# Reading a Binder Interface: Substitutions Against SpaK

The target is the subtilin biosynthesis sensor protein SpaK from an unclassified Lachnospiraceae bacterium; the sequence used may be only one domain of it. SpaK proteins are sensor kinases that respond to the antimicrobial peptide subtilin.

Target sequence: MTYTTNNELEHFAFDEAVVDNIRRSFGGDAVHVILDNVRILPENSCNRDIRTMRTNGLDLQLLDAKIENIVEEGYQLYDADFKPYKRVEDRDLPPEEIDDMLVKLRGWQLDNITQEGQLITVHLRGDDHTFRVEIEVKGGSTQSWERFMTLD

The site combines a strand, Y75 to Y78, with nearby loops. Y78 and F82 offer aromatic surface. E73, D90, D111, D127 and D128 supply negative charge, while R125 and R132 add positive charge.

The binder is a 67-residue minibinder.

Starting binder sequence: QRISPLVKLYDPPLIRILSSGRMRIRFRVVDREGNEVVVDIDLSRKEASSPKEALEKAVRIAEELLQ

This is the structural model for those sequences.
């Protein structure tokens, strides 16, 4: 059985989810973000429980969407006396490196997915690096998954 | 550098605040059996508001995990 919701991004929790894949549809008009370990909040229209559930293999389909950028997130370093001593700036990946980076990001953990207007950002955390995948989305989103699992 | 009597820092801690505002704290400690352990703690802005507070919380979290 496949469960489907439309435009319910806020009815999921993506912290600690794991990205299996971020890809473009073959038609070019959609972006798929395939995620494991996604929590499904009680507010979700398919969630019949009074509690948060979870799933693997959630397909977040972003409609009329384009991957605009991947940013390697910068940071401020502090010494043992808590004084700032080095800053690393954000780095926009060259457009030709985006597809290779999407493959390298498979298996990475999410910090969250945020939306501001038509910009949806997937925040990905690795051991030594943090990336943002910035996606312009004009057509909204669907969320599709196969089962509800308990948090236990 | 000593932040807790039960946890010793053998290397300078790596203290980072990401441009998103998240804080990543990495340090080396000795557990009760004498093993050296690398601890890597990730805190949100809601959990800590300064590098000092972030390190102090990270040490307390490590103490609870290493018991």
């Amino acid at each position: 059985m496949t469960y489907t919701t439309n435009n319910e991004l806020e009815h999921f929790a993506f912290d600690e989810a794991v990205v299996d894949n971020i890809r473009r549809s073959f038609g070019g008009d959609a972006v798929h973000v395939i995620l494991d370990n996604v929590r499904i909040l009680p507010e979700n229209s398919c969630n019949r429980d009074i509690r948060t559930m979870r799933t693997n293999g959630l397909d977040l389909q972003l409609l009329d969407a384009k991957i605009e950028n991947i940013v390697e997130e910068g940071y401020q370093l502090y010494d043992a006396d808590f004084k700032p001593y080095k800053r690393v700036e954000d780095r926009d990946l060259p457009p030709e490196e985006i597809d290779d980076m999407l493959v390298k990001l498979r298996g990475w953990q999410l910090d969250n997915i945020t939306q501001e207007g038509q910009l949806i950002t997937v925040h990905l955390r690795g051991d030594d690096h943090t990336f943002r995948v910035e996606i312009e989305v004009k057509g909204g989103s669907t969320q599709s998954w196969e089962r509800f699992m308990t948090l236990d | 550098q000593r932040i807790s009597p039960l946890v010793k820092l053998y290397d300078p801690p790596l203290i980072r605040i990401l441009s998103s505002g998240r804080m990543r704290i990495r340090f080396r400690v000795v557990d009760r059996e004498g093993n050296e352990v690398v601890v890597d703690i990730d805190l949100s802005r809601k959990e800590a508001s300064s590098p000092k507070e972030a390190l102090e919380k990270a040490v307390r979290i490590a103490e609870e995990l290493l018991q």

Binder strand 3 lies along the target strand: I15 and I17 pair backbone to backbone with Y78 and Q76. Strand 4 carries R22, R24 and R26 toward the acidic loops, and helix 1 rests P51, K52 and L55 on F82.

Structures and binding changes alike come from a prediction model, not from the lab. Each candidate is compared with the running best, which at first is the starting binder.

## Candidate 1: L18→I, S20→T and L55→R

L18, at the end of strand 3, packs against target E73, Y75 and T130. In the next loop, S20 hydrogen-bonds E73 through both backbone and side chain. L55, on helix 1, covers F82. What do these three substitutions do to predicted binding?

Result: They weaken it greatly, by the model's estimate, and the running best stays. The model settles on no reliable placement, so there are no new contacts to read. Putting a charge where L55 met F82 may hurt, but the three effects can't be separated.

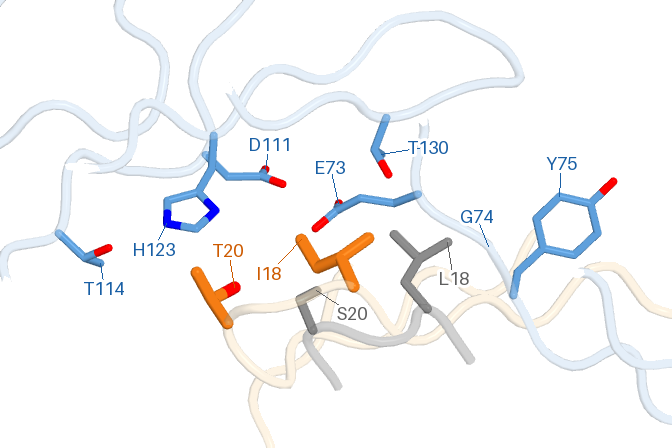
Close-up of L18→I and S20→T, with old side chains gray, new ones orange and target residues, including E73, Y75 and T130, blue. In every panel, a dashed line is a polar contact in that particular model; the discussion ignores those that don't recur across predictions.

## Candidate 2: L14→I

L14, on strand 3, only grazes target L77. Would L14→I be a step backward for this binder's predicted binding?

Result: No, more like standing still in the model's view; the running best stays. I14 grazes L77 just as lightly. Swapping one greasy side chain for another of equal size probably matters little at so slight a contact.

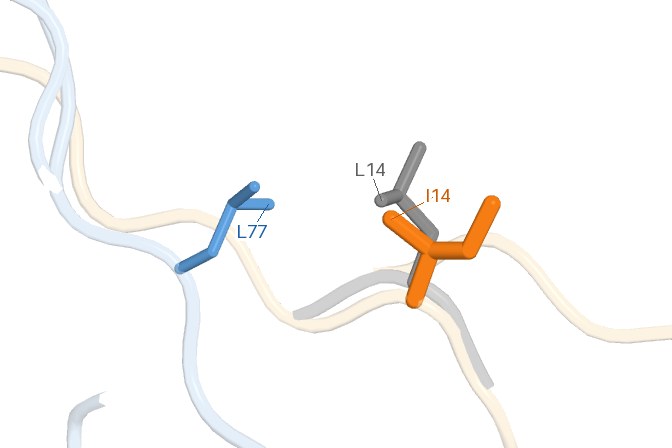
Close-up of L14→I beside target L77.

## Candidate 3: I17→S, S20→K and R24→D

I17 pairs with the backbone of Q76 and packs on Y78. S20 holds E73 with two hydrogen bonds. R24, on strand 4, lies against R125 and hydrogen-bonds the backbones of G126 and D127. Up, down, or flat: predicted binding after all three substitutions?

Result: Down, and far down, in the prediction; the running best stays. Again no dependable placement emerges. D24 would bring negative charge toward an already acidic loop, a plausible part of the trouble, though nothing here isolates it.

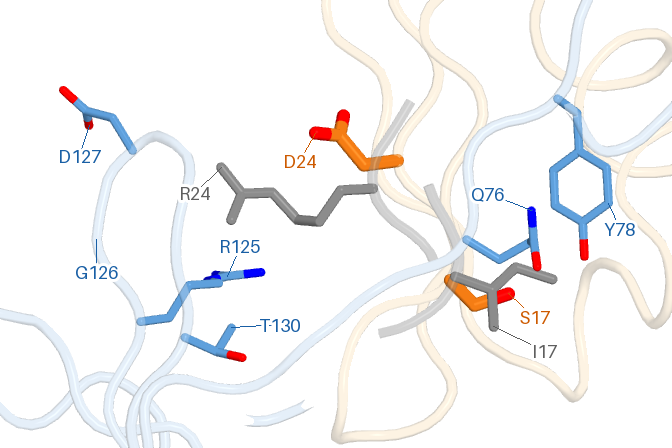
Close-up of I17→S and R24→D, with target residues including Q76, Y78, G126 and D127.

## Candidate 4: R16→K

R16, in the middle of strand 3, packs on target Y75 and L77. Predict the consequence of R16→K for target engagement.

Result: Probably stronger engagement, according to the model, and this candidate becomes the running best. K16 keeps the same two neighbors. Elsewhere R24 now packs on D127, while L18 loses Y75. Both residues are positively charged, and these contacts don't clearly explain the gain.

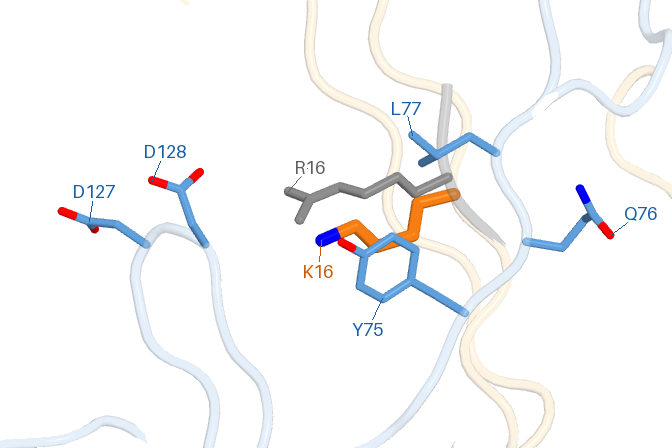
Close-up of R16→K, with target residues including Y75 and L77.

## Candidate 5: S20→G

In the running best, loop residue S20 still bonds E73 through backbone and side chain. What does S20→G, made alone, do to predicted binding?

Result: It weakens binding severely in the prediction, so the running best stays. The model gives no trustworthy placement. Glycine has no side chain with which to hold E73, which may explain the loss in this background.

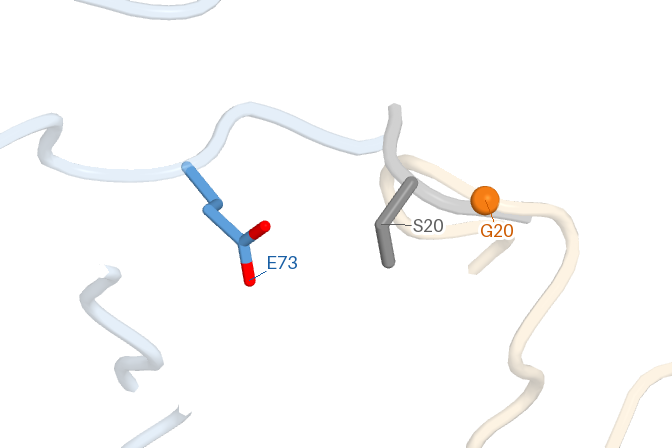
Close-up of S20→G beside target E73.

## Candidate 6: P5→K, S19→T and R26→I

P5, in a loop, has no steady target contact. S19 pairs with G74's backbone, packs on G74, and hydrogen-bonds D90 and R132. R26, on strand 4, hydrogen-bonds D127's backbone and forms a salt bridge with D128. Would this trio be a step backward for predicted binding?

Result: Yes, a large one by the model's reckoning; the running best stays. T19 keeps G74 and D90 but loses R132, K5 finds no steady contact, and I26 touches nothing steadily. R24 also loses its packing on D127. An uncharged I26 cannot replace the salt bridge to D128, a likely cost, but the blame remains shared.

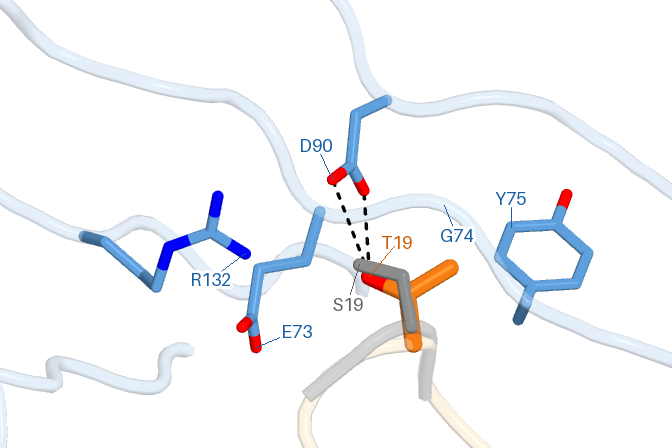
Close-up of S19→T, with target residues including G74, D90 and R132.

## Candidate 7: S20→L, R24→E and K52→V

S20 makes its two bonds to E73. R24 hydrogen-bonds the backbones of G126 and D127 and packs on D127. K52, on helix 1, packs on F82. Up, down, or flat: predicted binding after these substitutions?

Result: Down by a wide margin in the model; the running best stays. No placement is reliable enough to interpret. E24 would set negative charge near D127 and D128, which may repel, but the other two substitutions could also contribute.

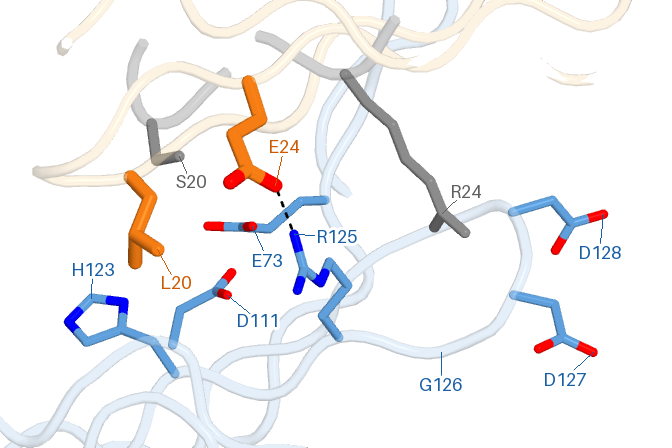
Close-up of S20→L and R24→E, with target residues including E73, D127 and D128.

## Candidate 8: Q1→R

Q1 opens strand 1. In the starting binder it hydrogen-bonds A80's backbone, but in the running best it has no steady target contact. Predict the consequence of Q1→R for target engagement.

Result: Probably no notable change in engagement, and the running best stays. R1 comes only lightly near A80 and D81. A positive charge near D81 might be expected to help, yet so loose a contact probably adds little.

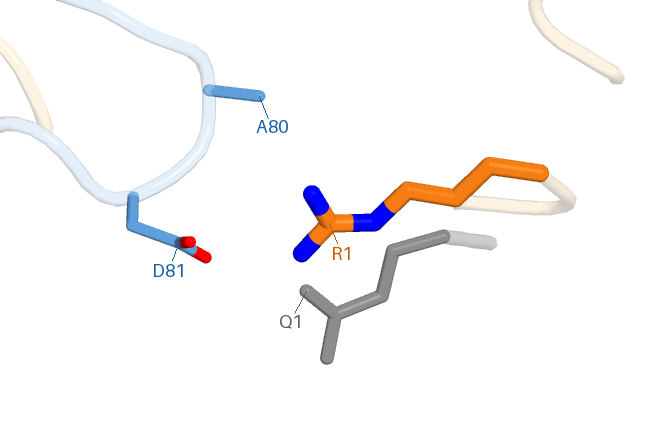
Close-up of Q1→R near target A80 and D81, with the old binder laid onto the new pose.

## Candidate 9: I15→L

I15, on strand 3, pairs with Y78's backbone and packs on Y78 and F82. What does I15→L do to predicted binding?

Result: It weakens binding in the model's estimate, and the running best stays. L15 shows the same backbone pairing and the same two packing partners, so the contacts don't explain the drop.

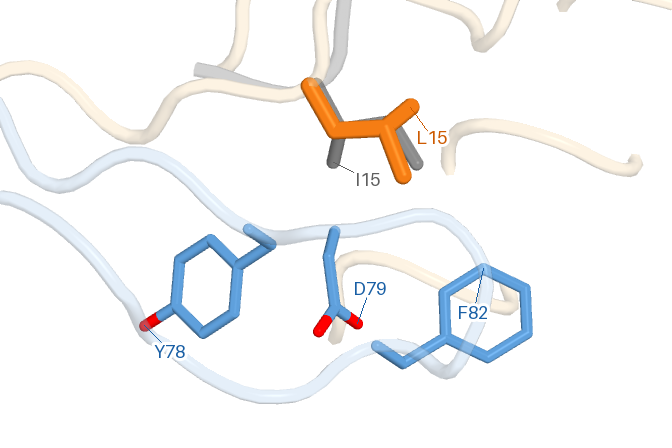
Close-up of I15→L, with target residues Y78, D79 and F82.

## Candidate 10: R24→I

R24 still bonds the backbones of G126 and D127 and packs on D127. Would R24→I alone be a step backward for predicted binding?

Result: Yes, binding worsens in the prediction; the running best stays. I24 packs on D128 instead. K16 gains a salt bridge with D128, but R26 loses its own, and S19 loses R132. Isoleucine's side chain cannot make arginine's hydrogen bonds, a probable reason here.

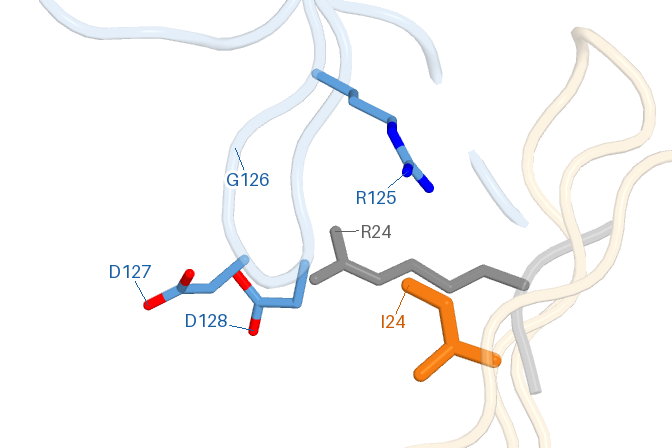
Close-up of R24→I, with target residues R125, G126, D127 and D128.

## Candidate 11: K16→W

K16, now the lysine of the running best, packs on Y75 and L77. Up, down, or flat: predicted binding after K16→W?

Result: Down, and heavily, by the model's estimate; the running best stays. There is no confident placement to inspect. Tryptophan is bulky and uncharged, and may fit this position poorly.

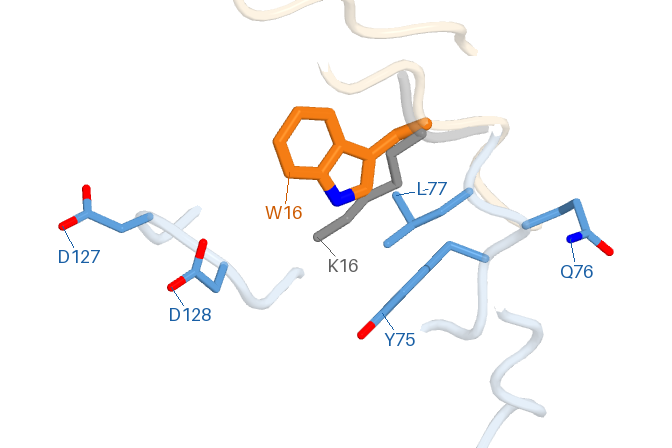
Close-up of K16→W, with target residues including Y75 and L77.

## Candidate 12: I17→Q

I17 pairs with Q76's backbone and packs on Y78. Predict the consequence of I17→Q for target engagement.

Result: Probably stronger engagement, says the model, and this candidate becomes the running best. Q17 keeps the pairing with Q76 and exchanges packing on Y78 for a hydrogen bond to it. Glutamine's polar side chain can make that bond where isoleucine's cannot, which may help.

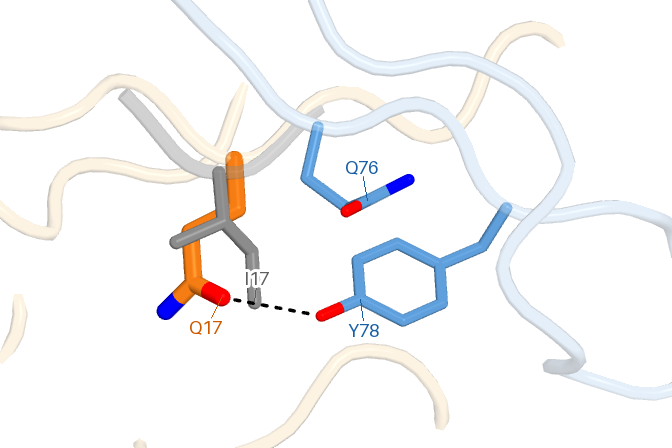
Close-up of I17→Q, with target residues Q76 and Y78.

## Candidate 13: L18→W, S20→G and M23→W

L18 packs on E73 and T130. S20 has its backbone and side-chain bonds to E73. M23, on strand 4, has no steady target contact. What do these three substitutions do to predicted binding?

Result: They strengthen it in the model, and the trio becomes part of the running best. W18 spreads over E73, Y75, D128, H129 and T130, W23 packs on Y78, and G20 keeps its backbone bond to E73. R22 gives up its salt bridge with D111 for contacts at R125 and G126, and Q17 loses its bond to Y78. The broad aromatic surfaces may drive the gain, but no single substitution can claim it.

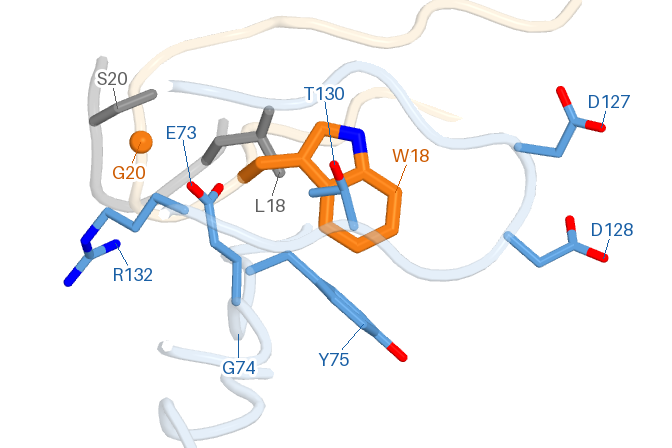
Close-up of L18→W and S20→G, with target residues including E73, Y75, D128 and T130.

## Candidate 14: R22→M

R22, on strand 4, packs on D111 and R125, and hydrogen-bonds G126's backbone despite the like charge of R125. Would R22→M be a step backward for predicted binding?

Result: No, the model sees it as level; the running best stays. M22 packs on R125 and T130, while R24 gains a salt bridge with D128. Relief from R125's like charge may offset the lost polar contacts.

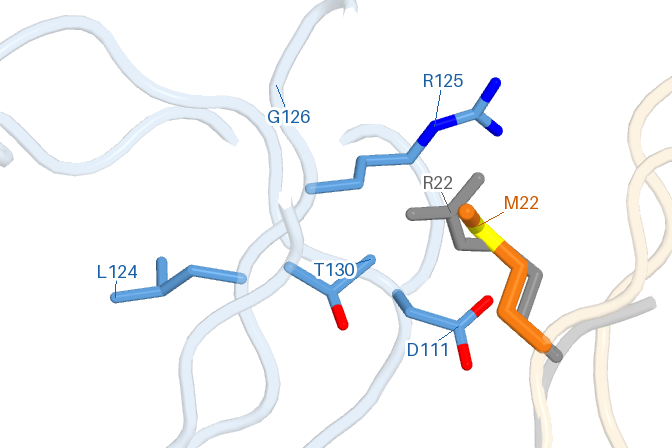
Close-up of R22→M, with target residues including D111, R125 and T130.

## Candidate 15: K52→R

K52, on helix 1, packs on F82. Up, down, or flat: predicted binding after K52→R?

Result: Flat in the prediction, so the running best stays. R52 also packs on F82, though W18 loses H129. The substitution preserves positive charge, which fits the small effect.

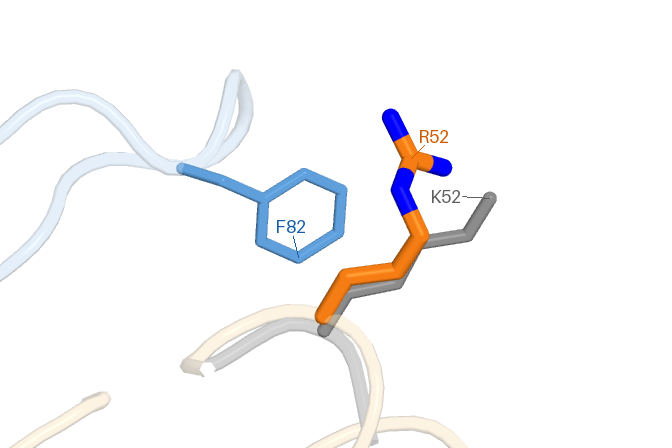
Close-up of K52→R beside target F82.

## Candidate 16: R24→Y

In the running best, R24's one steady contact is a hydrogen bond to D127's backbone. Predict the consequence of R24→Y for target engagement.

Result: Probably no real change in engagement; the running best stays. Y24 has no steady contact, and binder D42 loses its salt bridge with R125. The contacts alone would suggest a loss, so they don't explain the level result.

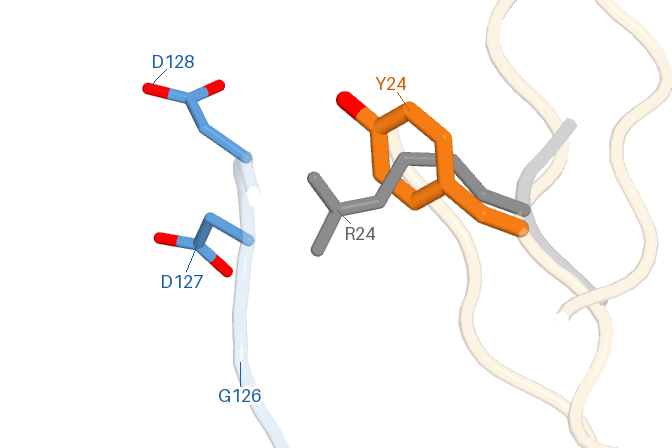
Close-up of R24→Y, with target residues G126, D127 and D128.

## Candidate 17: G20→M

G20 holds E73 through its backbone. What does G20→M do to predicted binding?

Result: Nothing notable; modelled binding holds steady and the running best stays. M20 keeps that bond and packs on E73 and R132. S19 trades its bond to R132 for one to E73, and R22 regains its salt bridge with D111 but loses G126. Gains and losses may roughly cancel.

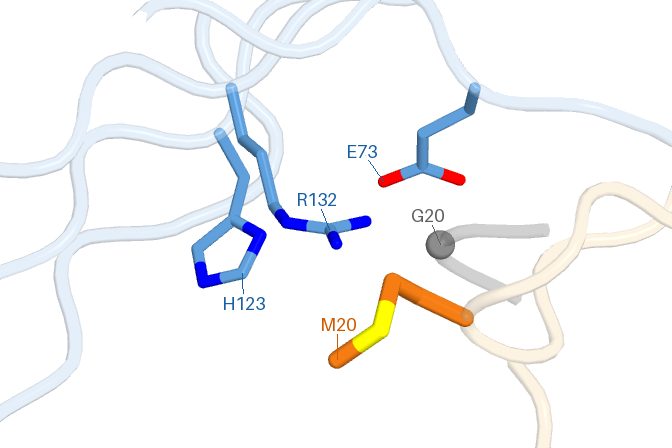
Close-up of G20→M, with target residues E73, H123 and R132.

## Candidate 18: L14→M

L14 still merely skims L77. Would L14→M be a step backward for predicted binding?

Result: No, the prediction barely moves, and the running best stays. M14 skims L77 in the same way. Another greasy side chain at a marginal contact probably has little to change.

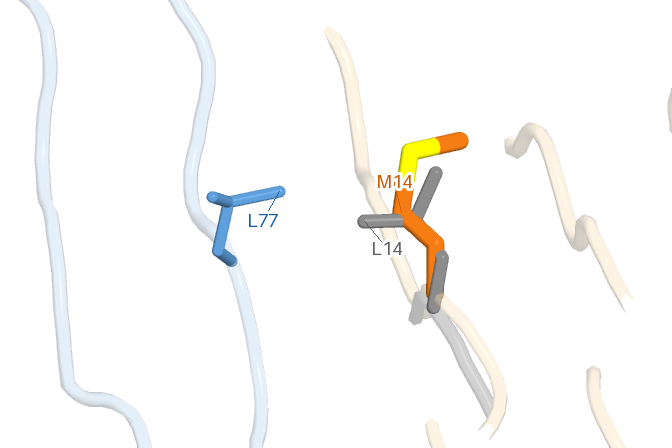
Close-up of L14→M beside target L77.

## The overall best

The overall best is the candidate 13 design, carrying K16, Q17, W18, G20 and W23. Its predicted binding is far better than the starting binder's.

Final binder sequence: QRISPLVKLYDPPLIKQWSGGRWRIRFRVVDREGNEVVVDIDLSRKEASSPKEALEKAVRIAEELLQ

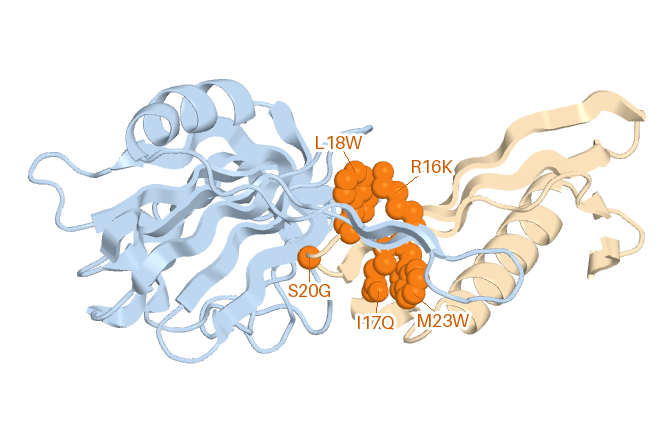
The whole final complex, target pale blue and binder pale orange, with side chains that differ from the start as orange spheres.

## What this target wants from a binder

The predictions favor a strand laid along Y75 to Y78, with binder positions 15 and 17 pairing with Y78 and Q76. Position 15 favors isoleucine over leucine. Position 16 favors lysine over arginine, and strongly over tryptophan. At 17, polar glutamine beats isoleucine, even though its bond to Y78 later disappears.

Broad aromatic side chains at 18 and 23 look promising over E73, Y75, T130 and Y78, but they arrive together with G20, so their shares are unknown. Position 20 depends on its surroundings: glycine alone fails in the earlier background, yet sits in the final design, where methionine does equally well. Keeping the backbone bond to E73 seems sensible.

Near D127 and D128, it seems wise to avoid acidic side chains at position 24, though both acidic versions came with other substitutions. Isoleucine there is unfavorable earlier, while tyrosine is level later. At 26, losing positive charge is a suspected risk, not an isolated one. Position 22 accepts arginine or methionine.

On the helix, the predictions support covering F82: lysine or arginine serves at 52, and leucine at 55 is the safer choice, since a charge there was tried only within a failing trio. Positions 1 and 14 offer little leverage in the changes tried.